Biochemist: Which surface does this nanobody cover on its target, a histidine-containing phosphotransfer protein from Papaver?
Target: MQGTLIRQQYDELVRMRGVVGLDFIVNVLTTFCNDMDDIISKLETQHMMRHPYIRPKWIEKIKESSHYVGSDKVTEACNEYQKAKKQRKAAKCERALLQLRREFNHVKSEFLEIIELERKIIRIQLQGPDTPAESTGSSSPRQP
Starting nanobody: EVQLVESGGGLVQAGGSLRLSCVASGITDPLYMQAWYRQPPGNERDWVATIVAGLEYYADSVKGRFTVSRDNAKNTLYLQMNSLEPEDTATYYCWDFSNKIWGQGTLVTVSS

Co-folded model of the target and the binder:
């Protein structure tokens, strides 16, 4: 049974929700999923177009993000892709990208479950008395 | 084991700027959830800013003046402090949520 580091450290995320605001966990997990989807889609498109060049910063970002959530299988897929690309073995590159997408989709599915739970918690708390720390929406992340 | 070392504190005039650094050594947390807190003289530690997943969160008292950032390659957390006010005088600490450790702190003194 494999879980992400996010499930193992959920108590810390809950503590920060109390400091930053009710939508903290939803915002973090949603941003992660969107950013990873974007980068993986770019890799898939580049591979489909048979581009000979990998952008190292894309793979680096995926590895950093997978360490961020503790997904060893996403990191393993990245490593296999880089190895296959260096060896110029197109079939192995394709298999590694399919594996990368599958492992990320598993992480994303887990995060979507957590997001749904968090939204139920937010609804329950909004039915109760007002709290002094409820203004989480005004603490918007700095950019992308 | 992980250690956090803050630096960059000092004496600065009101309206000035400082940049604090927090260098982590040892095995780092894959989550990269870290924060800045500050402890004014004779008071408890107050939350200042948090960075996680590329998202930045700030206490209302520093919003628009302070910027938290992280260089993952150098394993370093930064706090850029602009438009400093005397009430920003405090010992500043970095905090790593996963390892539950504090740095030793760096003193910032803002004079009128």
């Amino acid at each position: 049974m494999q879980g992400t580091l996010i499930r193992q450290q959920y108590d810390e995320l809950v503590r920060m929700r109390g400091v930053v605001g009710l939508d903290f966990i939803v915002n973090v997990l949603t941003t992660f999923c969107n950013d990873m989807d974007d980068i993986i889609s770019k890799l898939e498109t580049q591979h489909m177009m048979r581009h000979p060049y990998i952008r190292p910063k894309w793979i680096e970002k995926i590895k950093e993000s997978s360490h961020y959530v503790g997904s060893d299988k996403v990191t393993e897929a990245c490593n296999e892709y880089q190895k296959a690309k260096k060896q110029r073995k197109a079939a192995k590159c394709e298999r590694a990208l399919l594996q990368l997408r599958r492992e990320f989709n598993h992480v994303k599915s887990e995060f979507l479950e957590i997001i749904e739970l968090e939204r139920k918690i937010i609804r329950i708390q909004l039915q109760g008395p007002d709290t002094p720390a409820e203004s989480t929406g005004s603490s918007s992340p700095r950019q992308p | 084991e992980v250690q956090l070392v803050e630096s960059g504190g000092g004496l600065v005039q009101a309206g000035g700027s400082l940049r604090l650094s927090c260098v982590a050594s040892g095995i780092t947390d894959p989550l990269y959830m870290q924060a800045w807190y500050r402890q004014p003289p004779g008071n408890e530690r107050d939350w200042v800013a948090t960075i996680v997943a590329g998202l930045e969160y700030y206490a209302d008292s520093v919003k628009g003046r302070f910027t938290v950032s992280r260089d993952n390659a150098k394993n370093t957390l930064y706090l850029q402090m602009n438009s400093l006010e005397p009430e920003d005088t405090a010992t500043y600490y970095c905090w790593d949520f996963s390892n539950k450790i504090w740095g030793q702190g760096t003193l910032v003194t803002v004079s009128s």

Structural biologist: A largely helical face, with a hydrophobic stretch including Met16, Val20, Phe24 and Val28, bordered by Gln9, Glu12, His67 and Tyr68. All structures and outcomes here are computed, not measured. Numbering is sequential along each chain, and replacements are always in the binder.

Biochemist: Would you expect tyrosine 32 to phenylalanine in CDR1, with tyrosine 57 to phenylalanine in CDR2, to help engagement?

Structural biologist: Yes, it should, making this the best design so far. Without their hydroxyls, binder Phe32 adds target Ile6 to its Tyr68 contact, and Phe57 adds target Val28 to Val20 and Phe24. The pose also shifts, so neither replacement earns sole credit.

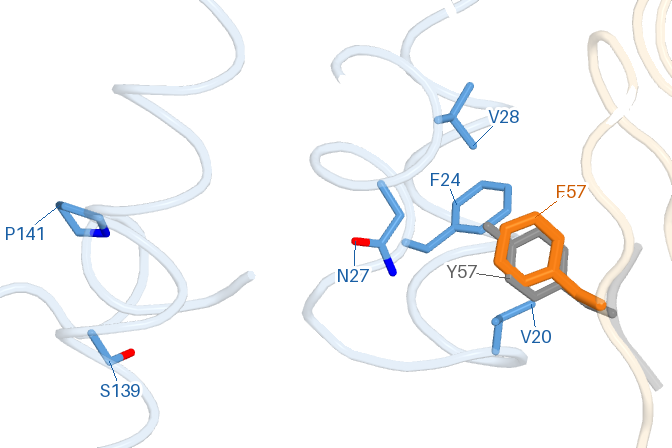
Tyrosine 57 to phenylalanine near target Val20, Phe24 and Val28, with the old side chain gray, the new orange and the target blue. The close-ups each come from a single predicted structure, whose polar contacts are dashed; the discussion ignores those that don't recur across predictions.

Biochemist: Would you keep phenylalanine 57 to leucine, with phenylalanine 97 to leucine in CDR3?

Structural biologist: Drop them; predicted binding suffers badly. The rings covered the target's hydrophobic stretch and Glu12, but the variant has no reliable placement to explain the loss.

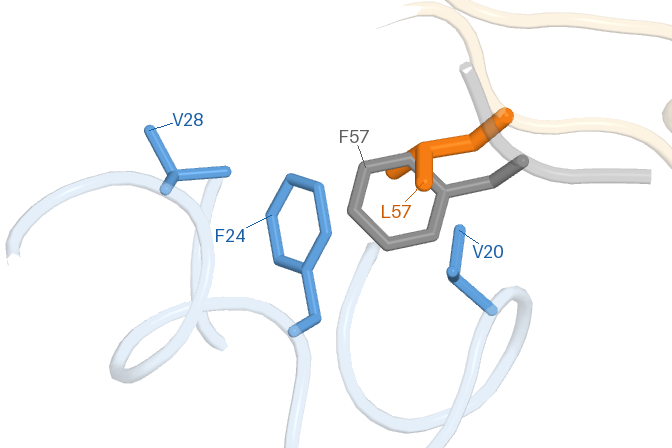
Phenylalanine 57 to leucine, with target Val20, Phe24 and Val28.

Biochemist: After alanine 53 to phenylalanine and glycine 54 to serine in CDR2, how well does it bind?

Structural biologist: Probably better, so both carry forward. Alanine only grazed target Tyr68, whereas Phe53 meets Val28, Phe32, Tyr68 and Val69, plausibly filling hydrophobic space. Ser54 hydrogen-bonds to target Asp35, where glycine had no lasting contact.

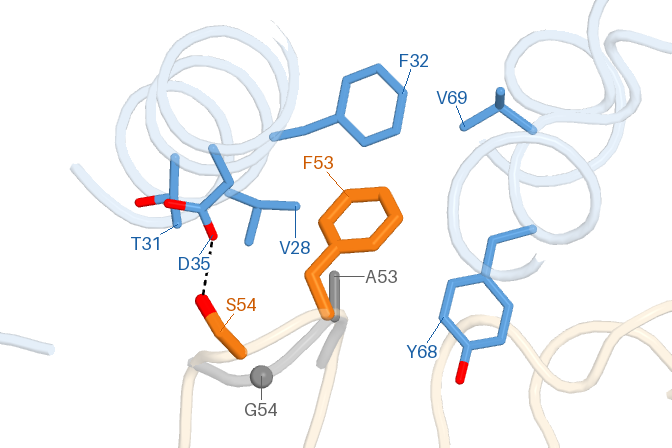
Alanine 53 to phenylalanine and glycine 54 to serine, with target Val28, Phe32, Asp35 and Tyr68.

Biochemist: Should leucine 31 to arginine and phenylalanine 97 to serine help?

Structural biologist: Yes, they should, and both stay. The contacts don't explain why: position 31 just brushes target Tyr68 either way, and Ser97 keeps target Glu12 but loses Met16.

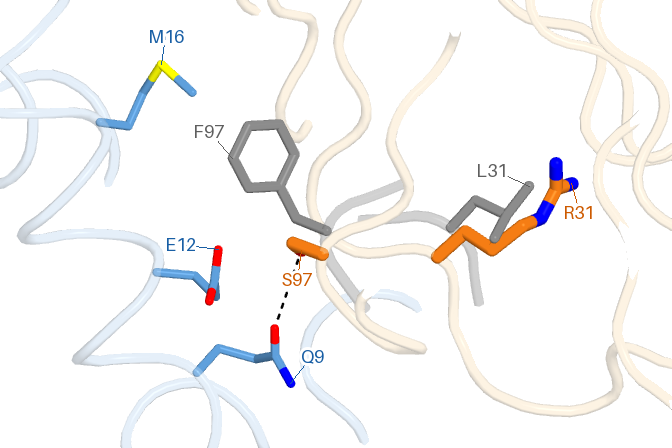
Phenylalanine 97 to serine and leucine 31 to arginine, with target Gln9, Glu12 and Met16.

Biochemist: Keep or drop leucine 55 to threonine with serine 98 to asparagine?

Structural biologist: Either way; predicted binding doesn't shift, so the best design so far stands. Thr55 gives up most of leucine's contact with target Val28 and Thr31, apparently cheaply. Position 98 still only skims target Gln9.

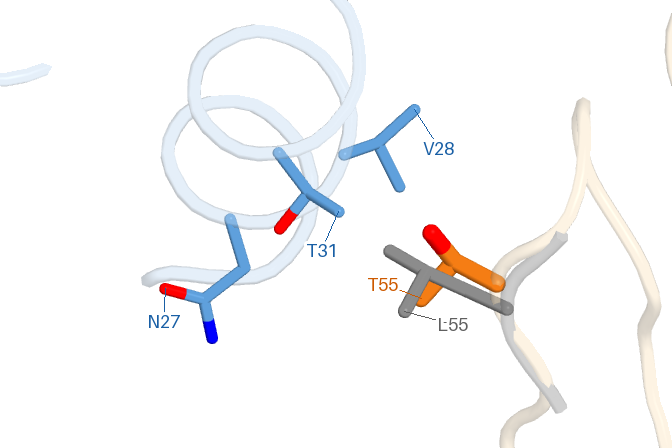
Leucine 55 to threonine, with target Asn27, Val28 and Thr31.

Biochemist: How does it bind after proline 30 to leucine, phenylalanine 32 to leucine, phenylalanine 53 to valine and leucine 55 to tyrosine?

Structural biologist: Probably better, and this becomes the best design so far. Leu30 touches less than proline did, but Leu32 trades target Leu13 for Leu5 and forms a backbone-to-backbone hydrogen bond with Tyr68. Arg31 gains target Leu5 and His67. The smaller Val53 meets target Phe32, Ser65 and Tyr68, while Tyr55 adds hydrogen bonds to target Asp35 and the Phe32 backbone. Any of these could contribute.

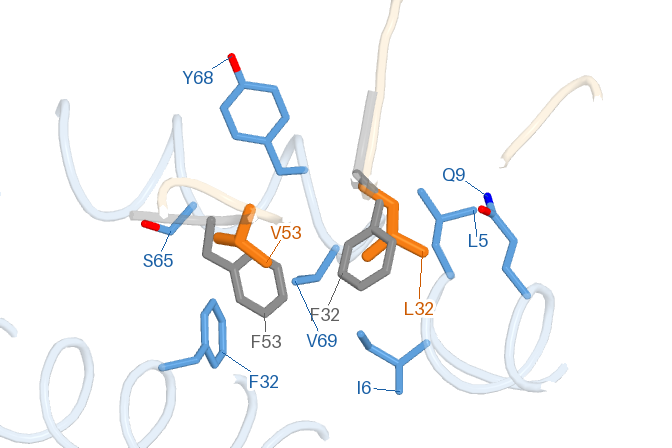
Phenylalanine 53 to valine and phenylalanine 32 to leucine, with target Leu5, Ile6, Phe32 and Tyr68.

Biochemist: Would you expect alanine 35 to leucine and lysine 100 to tyrosine to help?

Structural biologist: No, they should hinder engagement severely. Leu35 gains fuller contact with target Met16, but Tyr100 abandons lysine's partner, Glu12, and merely grazes Arg15. Binder Arg31 also loses its salt bridge to target Asp72. Lysine's charge may suit the acidic Glu12, or leucine may be too bulky.

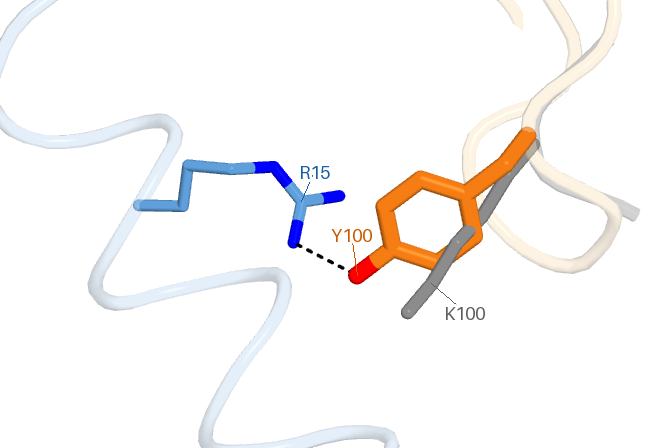
Lysine 100 to tyrosine near target Arg15, with the old binder overlaid on the new pose.

Biochemist: Would you keep leucine 32 to tyrosine with phenylalanine 57 to isoleucine?

Structural biologist: Drop them; predicted binding falls steeply. Tyr32 loses target Leu5, Ile6 and the Tyr68 backbone bond, and neighbouring Arg31 loses its polar links. Ile57 falls short of target Val28. Both loops seem to fit less well, despite new hydrogen bonds from CDR2.

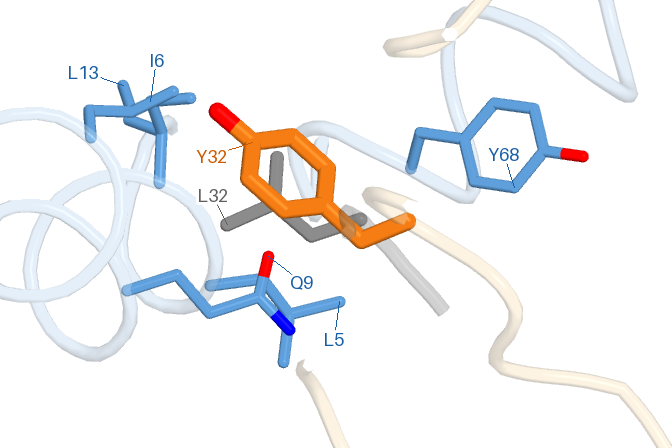
Leucine 32 to tyrosine, with target Leu5, Ile6, Gln9, Leu13 and Tyr68.

Biochemist: How does it fare after aspartate 29 to glycine, methionine 33 to leucine, valine 53 to phenylalanine and phenylalanine 57 to tyrosine?

Structural biologist: It probably binds far less well. Gly29 and Arg31 lose target His67. Methionine lay against target Glu12, Leu13, Met16 and Phe24, whereas the shorter, branched leucine makes only glancing contacts. Phe53 touches more and Tyr57 keeps the same partners, so I suspect CDR1.

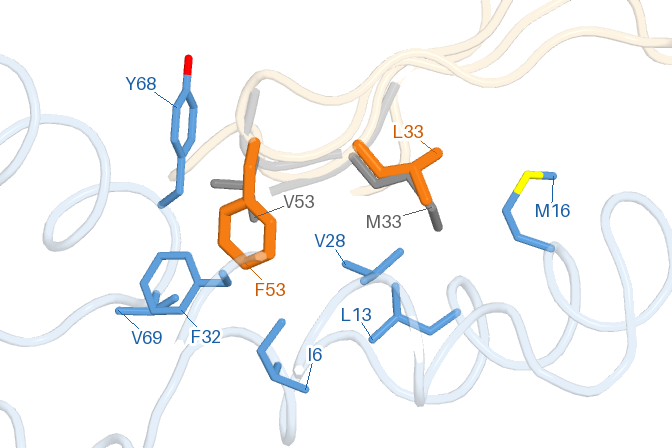
Valine 53 to phenylalanine and methionine 33 to leucine, with target Leu13, Met16, Phe32 and Tyr68.

Biochemist: Should leucine 30 to proline, methionine 33 to leucine, valine 53 to leucine and tyrosine 55 to valine help?

Structural biologist: No, they should hinder it. Pro30 and Leu53 gain contacts, but Leu33 loses target Glu12 and Leu13, and Val55 keeps only target Thr31. Arg31 again leaves target His67, so the blame may be shared.

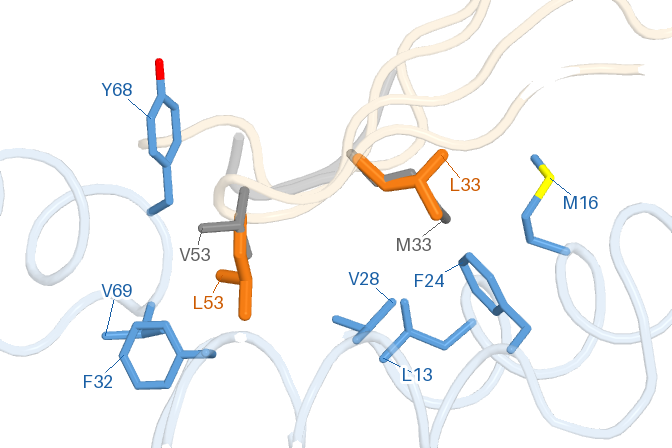
Valine 53 to leucine and methionine 33 to leucine, with target Leu13, Met16, Phe24 and Phe32.

Biochemist: Keep or drop phenylalanine 57 to tyrosine with serine 98 to asparagine?

Structural biologist: Either way; predicted binding holds, and the best design so far is unchanged. Tyr57 covers the same target Val20, Phe24 and Val28, suggesting the ring matters more than its hydroxyl. Asn98 preserves the hydrogen bonds that serine now makes with target Gln9.

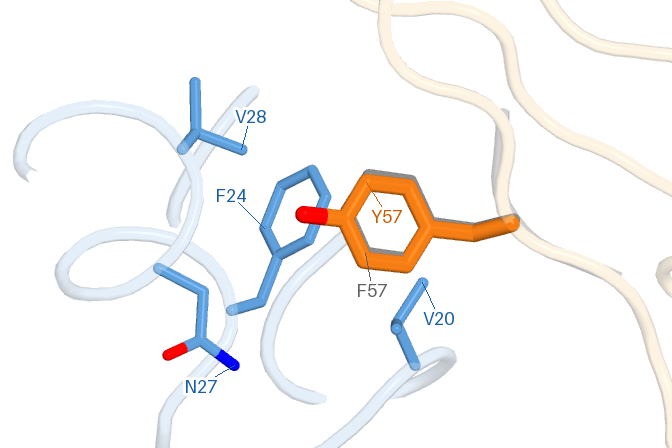
Phenylalanine 57 to tyrosine, with target Val20, Phe24, Asn27 and Val28.

Biochemist: After arginine 31 to leucine and tyrosine 55 to glycine, how well does it bind?

Structural biologist: Probably less well. Leu31 still touches target Leu5 and His67, but loses the His67 backbone bond and the Asp72 salt bridge. Gly55 surrenders all of tyrosine's contacts and may loosen the loop.

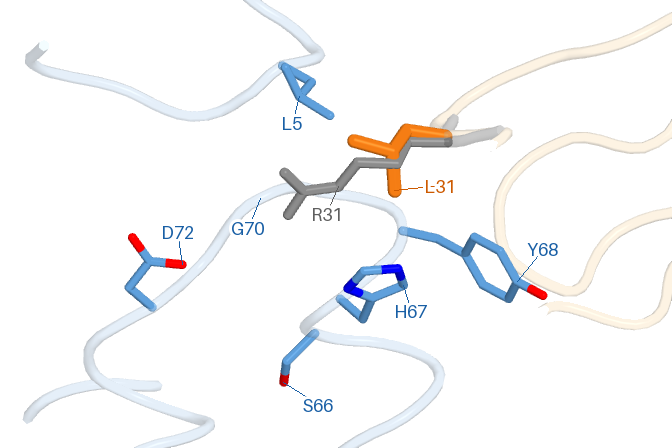
Arginine 31 to leucine, with target Leu5, His67, Tyr68 and Asp72.

Biochemist: Would you expect serine 97 to isoleucine and serine 98 to arginine to help?

Structural biologist: No, they should weaken engagement. Ile97 still touches target Glu12, and Arg98 rests against Gln9, but both serines' hydrogen bonds to Gln9 disappear. This polar edge seems to prefer small hydrogen-bonding groups.

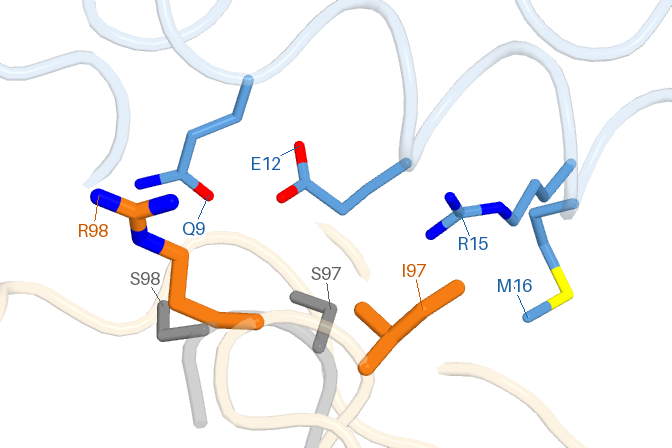
Serine 97 to isoleucine and serine 98 to arginine near target Gln9 and Glu12, with the old binder overlaid on the new pose.

Biochemist: Would you keep leucine 30 to tyrosine, leucine 32 to aspartate, alanine 35 to arginine and serine 98 to isoleucine?

Structural biologist: Drop them; predicted binding is far worse, and the pose too uncertain to read. Charges near target Leu5, Ile6 and Met16 could be costly, and isoleucine's side chain cannot hydrogen-bond to Gln9, but that is inference.

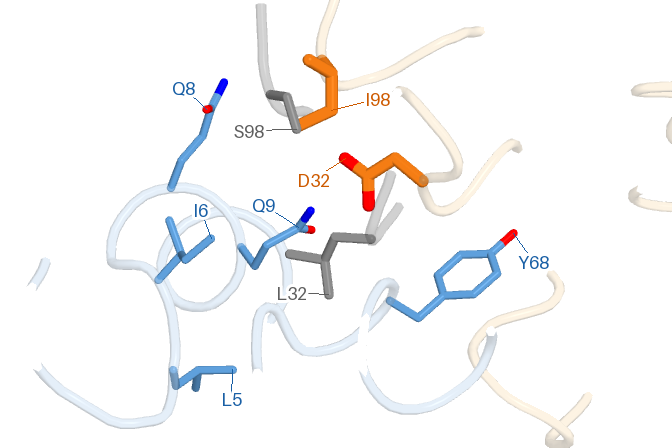
Leucine 32 to aspartate and serine 98 to isoleucine, with target Leu5, Ile6, Gln9 and Tyr68.

Biochemist: How does it bind after arginine 31 to glutamine and tyrosine 55 to aspartate?

Structural biologist: Probably about as well, so neither is adopted. Gln31 keeps target Leu5 and the His67 backbone bond without the salt bridge, while Asp55 touches only target Thr31. Neither the salt bridge nor tyrosine's hydrogen bonds appear essential.

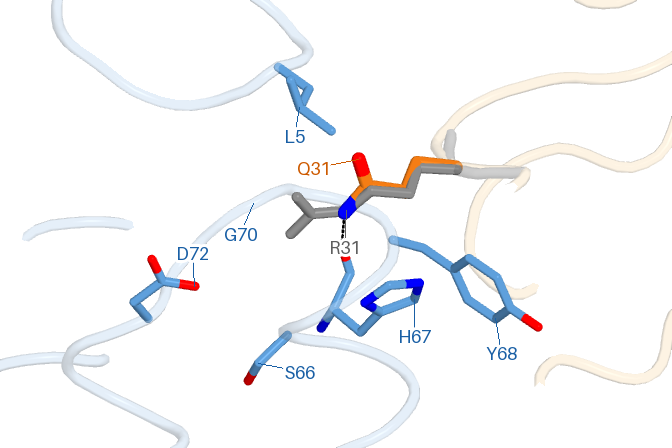
Arginine 31 to glutamine, with target Leu5, His67 and Asp72.

Biochemist: Should tyrosine 55 to tryptophan and phenylalanine 57 to leucine help?

Structural biologist: No, they should hinder engagement. Trp55 shifts toward target Phe24 and Asn27, losing tyrosine's hydrogen bonds, and Leu57 misses target Val28. Since aspartate was tolerated at 55, I suspect tryptophan's bulk or the missing ring at 57.

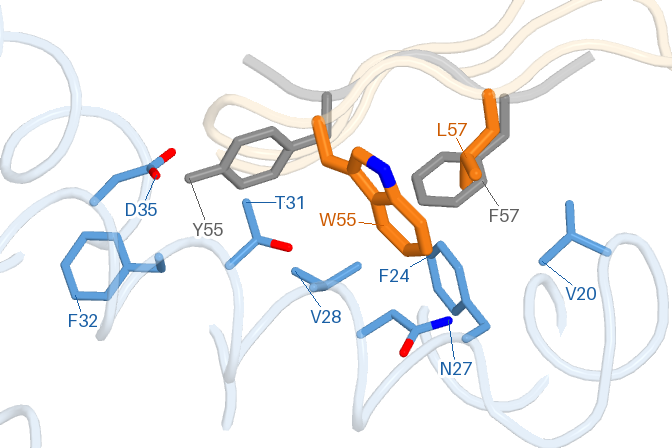
Tyrosine 55 to tryptophan and phenylalanine 57 to leucine, with target Phe24, Asn27, Val28 and Asp35.

Biochemist: Which design comes out best overall?

Structural biologist: The one from round six, predicted to bind far better than the start, with a confidently modelled interface.
Final nanobody: EVQLVESGGGLVQAGGSLRLSCVASGITDLRLMQAWYRQPPGNERDWVATIVVSYEFYADSVKGRFTVSRDNAKNTLYLQMNSLEPEDTATYYCWDSSNKIWGQGTLVTVSS

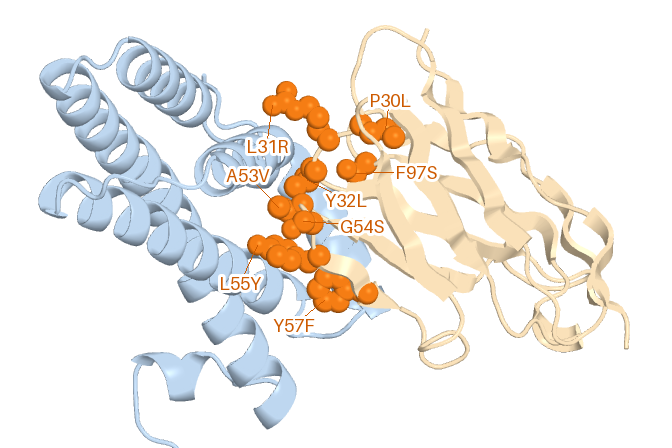
The final complex, target pale blue and binder pale orange, with side chains that differ from the start as orange spheres.

Biochemist: So what does this target want from a binder?

Structural biologist: The predictions favor hydrophobic cover from target Leu13 to Val28, supplied by binder Met33, Trp47, Val52 and an aromatic ring at 57, with Val53 against target Phe32 and Tyr68. In CDR1, they favor leucine at 32 beside target Leu5 and Ile6, and arginine or glutamine at 31, bonded to the target's His67 backbone. CDR3 suits small polar residues at 97 and 98 facing target Gln9, with Lys100 beside Glu12. Position 55 is more forgiving, though glycine, valine and tryptophan all appear in poorer designs.

The predictions argue against aliphatic side chains at 57, leucine at 33, bulk at 35, and tyrosine or aspartate in place of Leu32. Every round combines replacements, so these preferences remain inferences.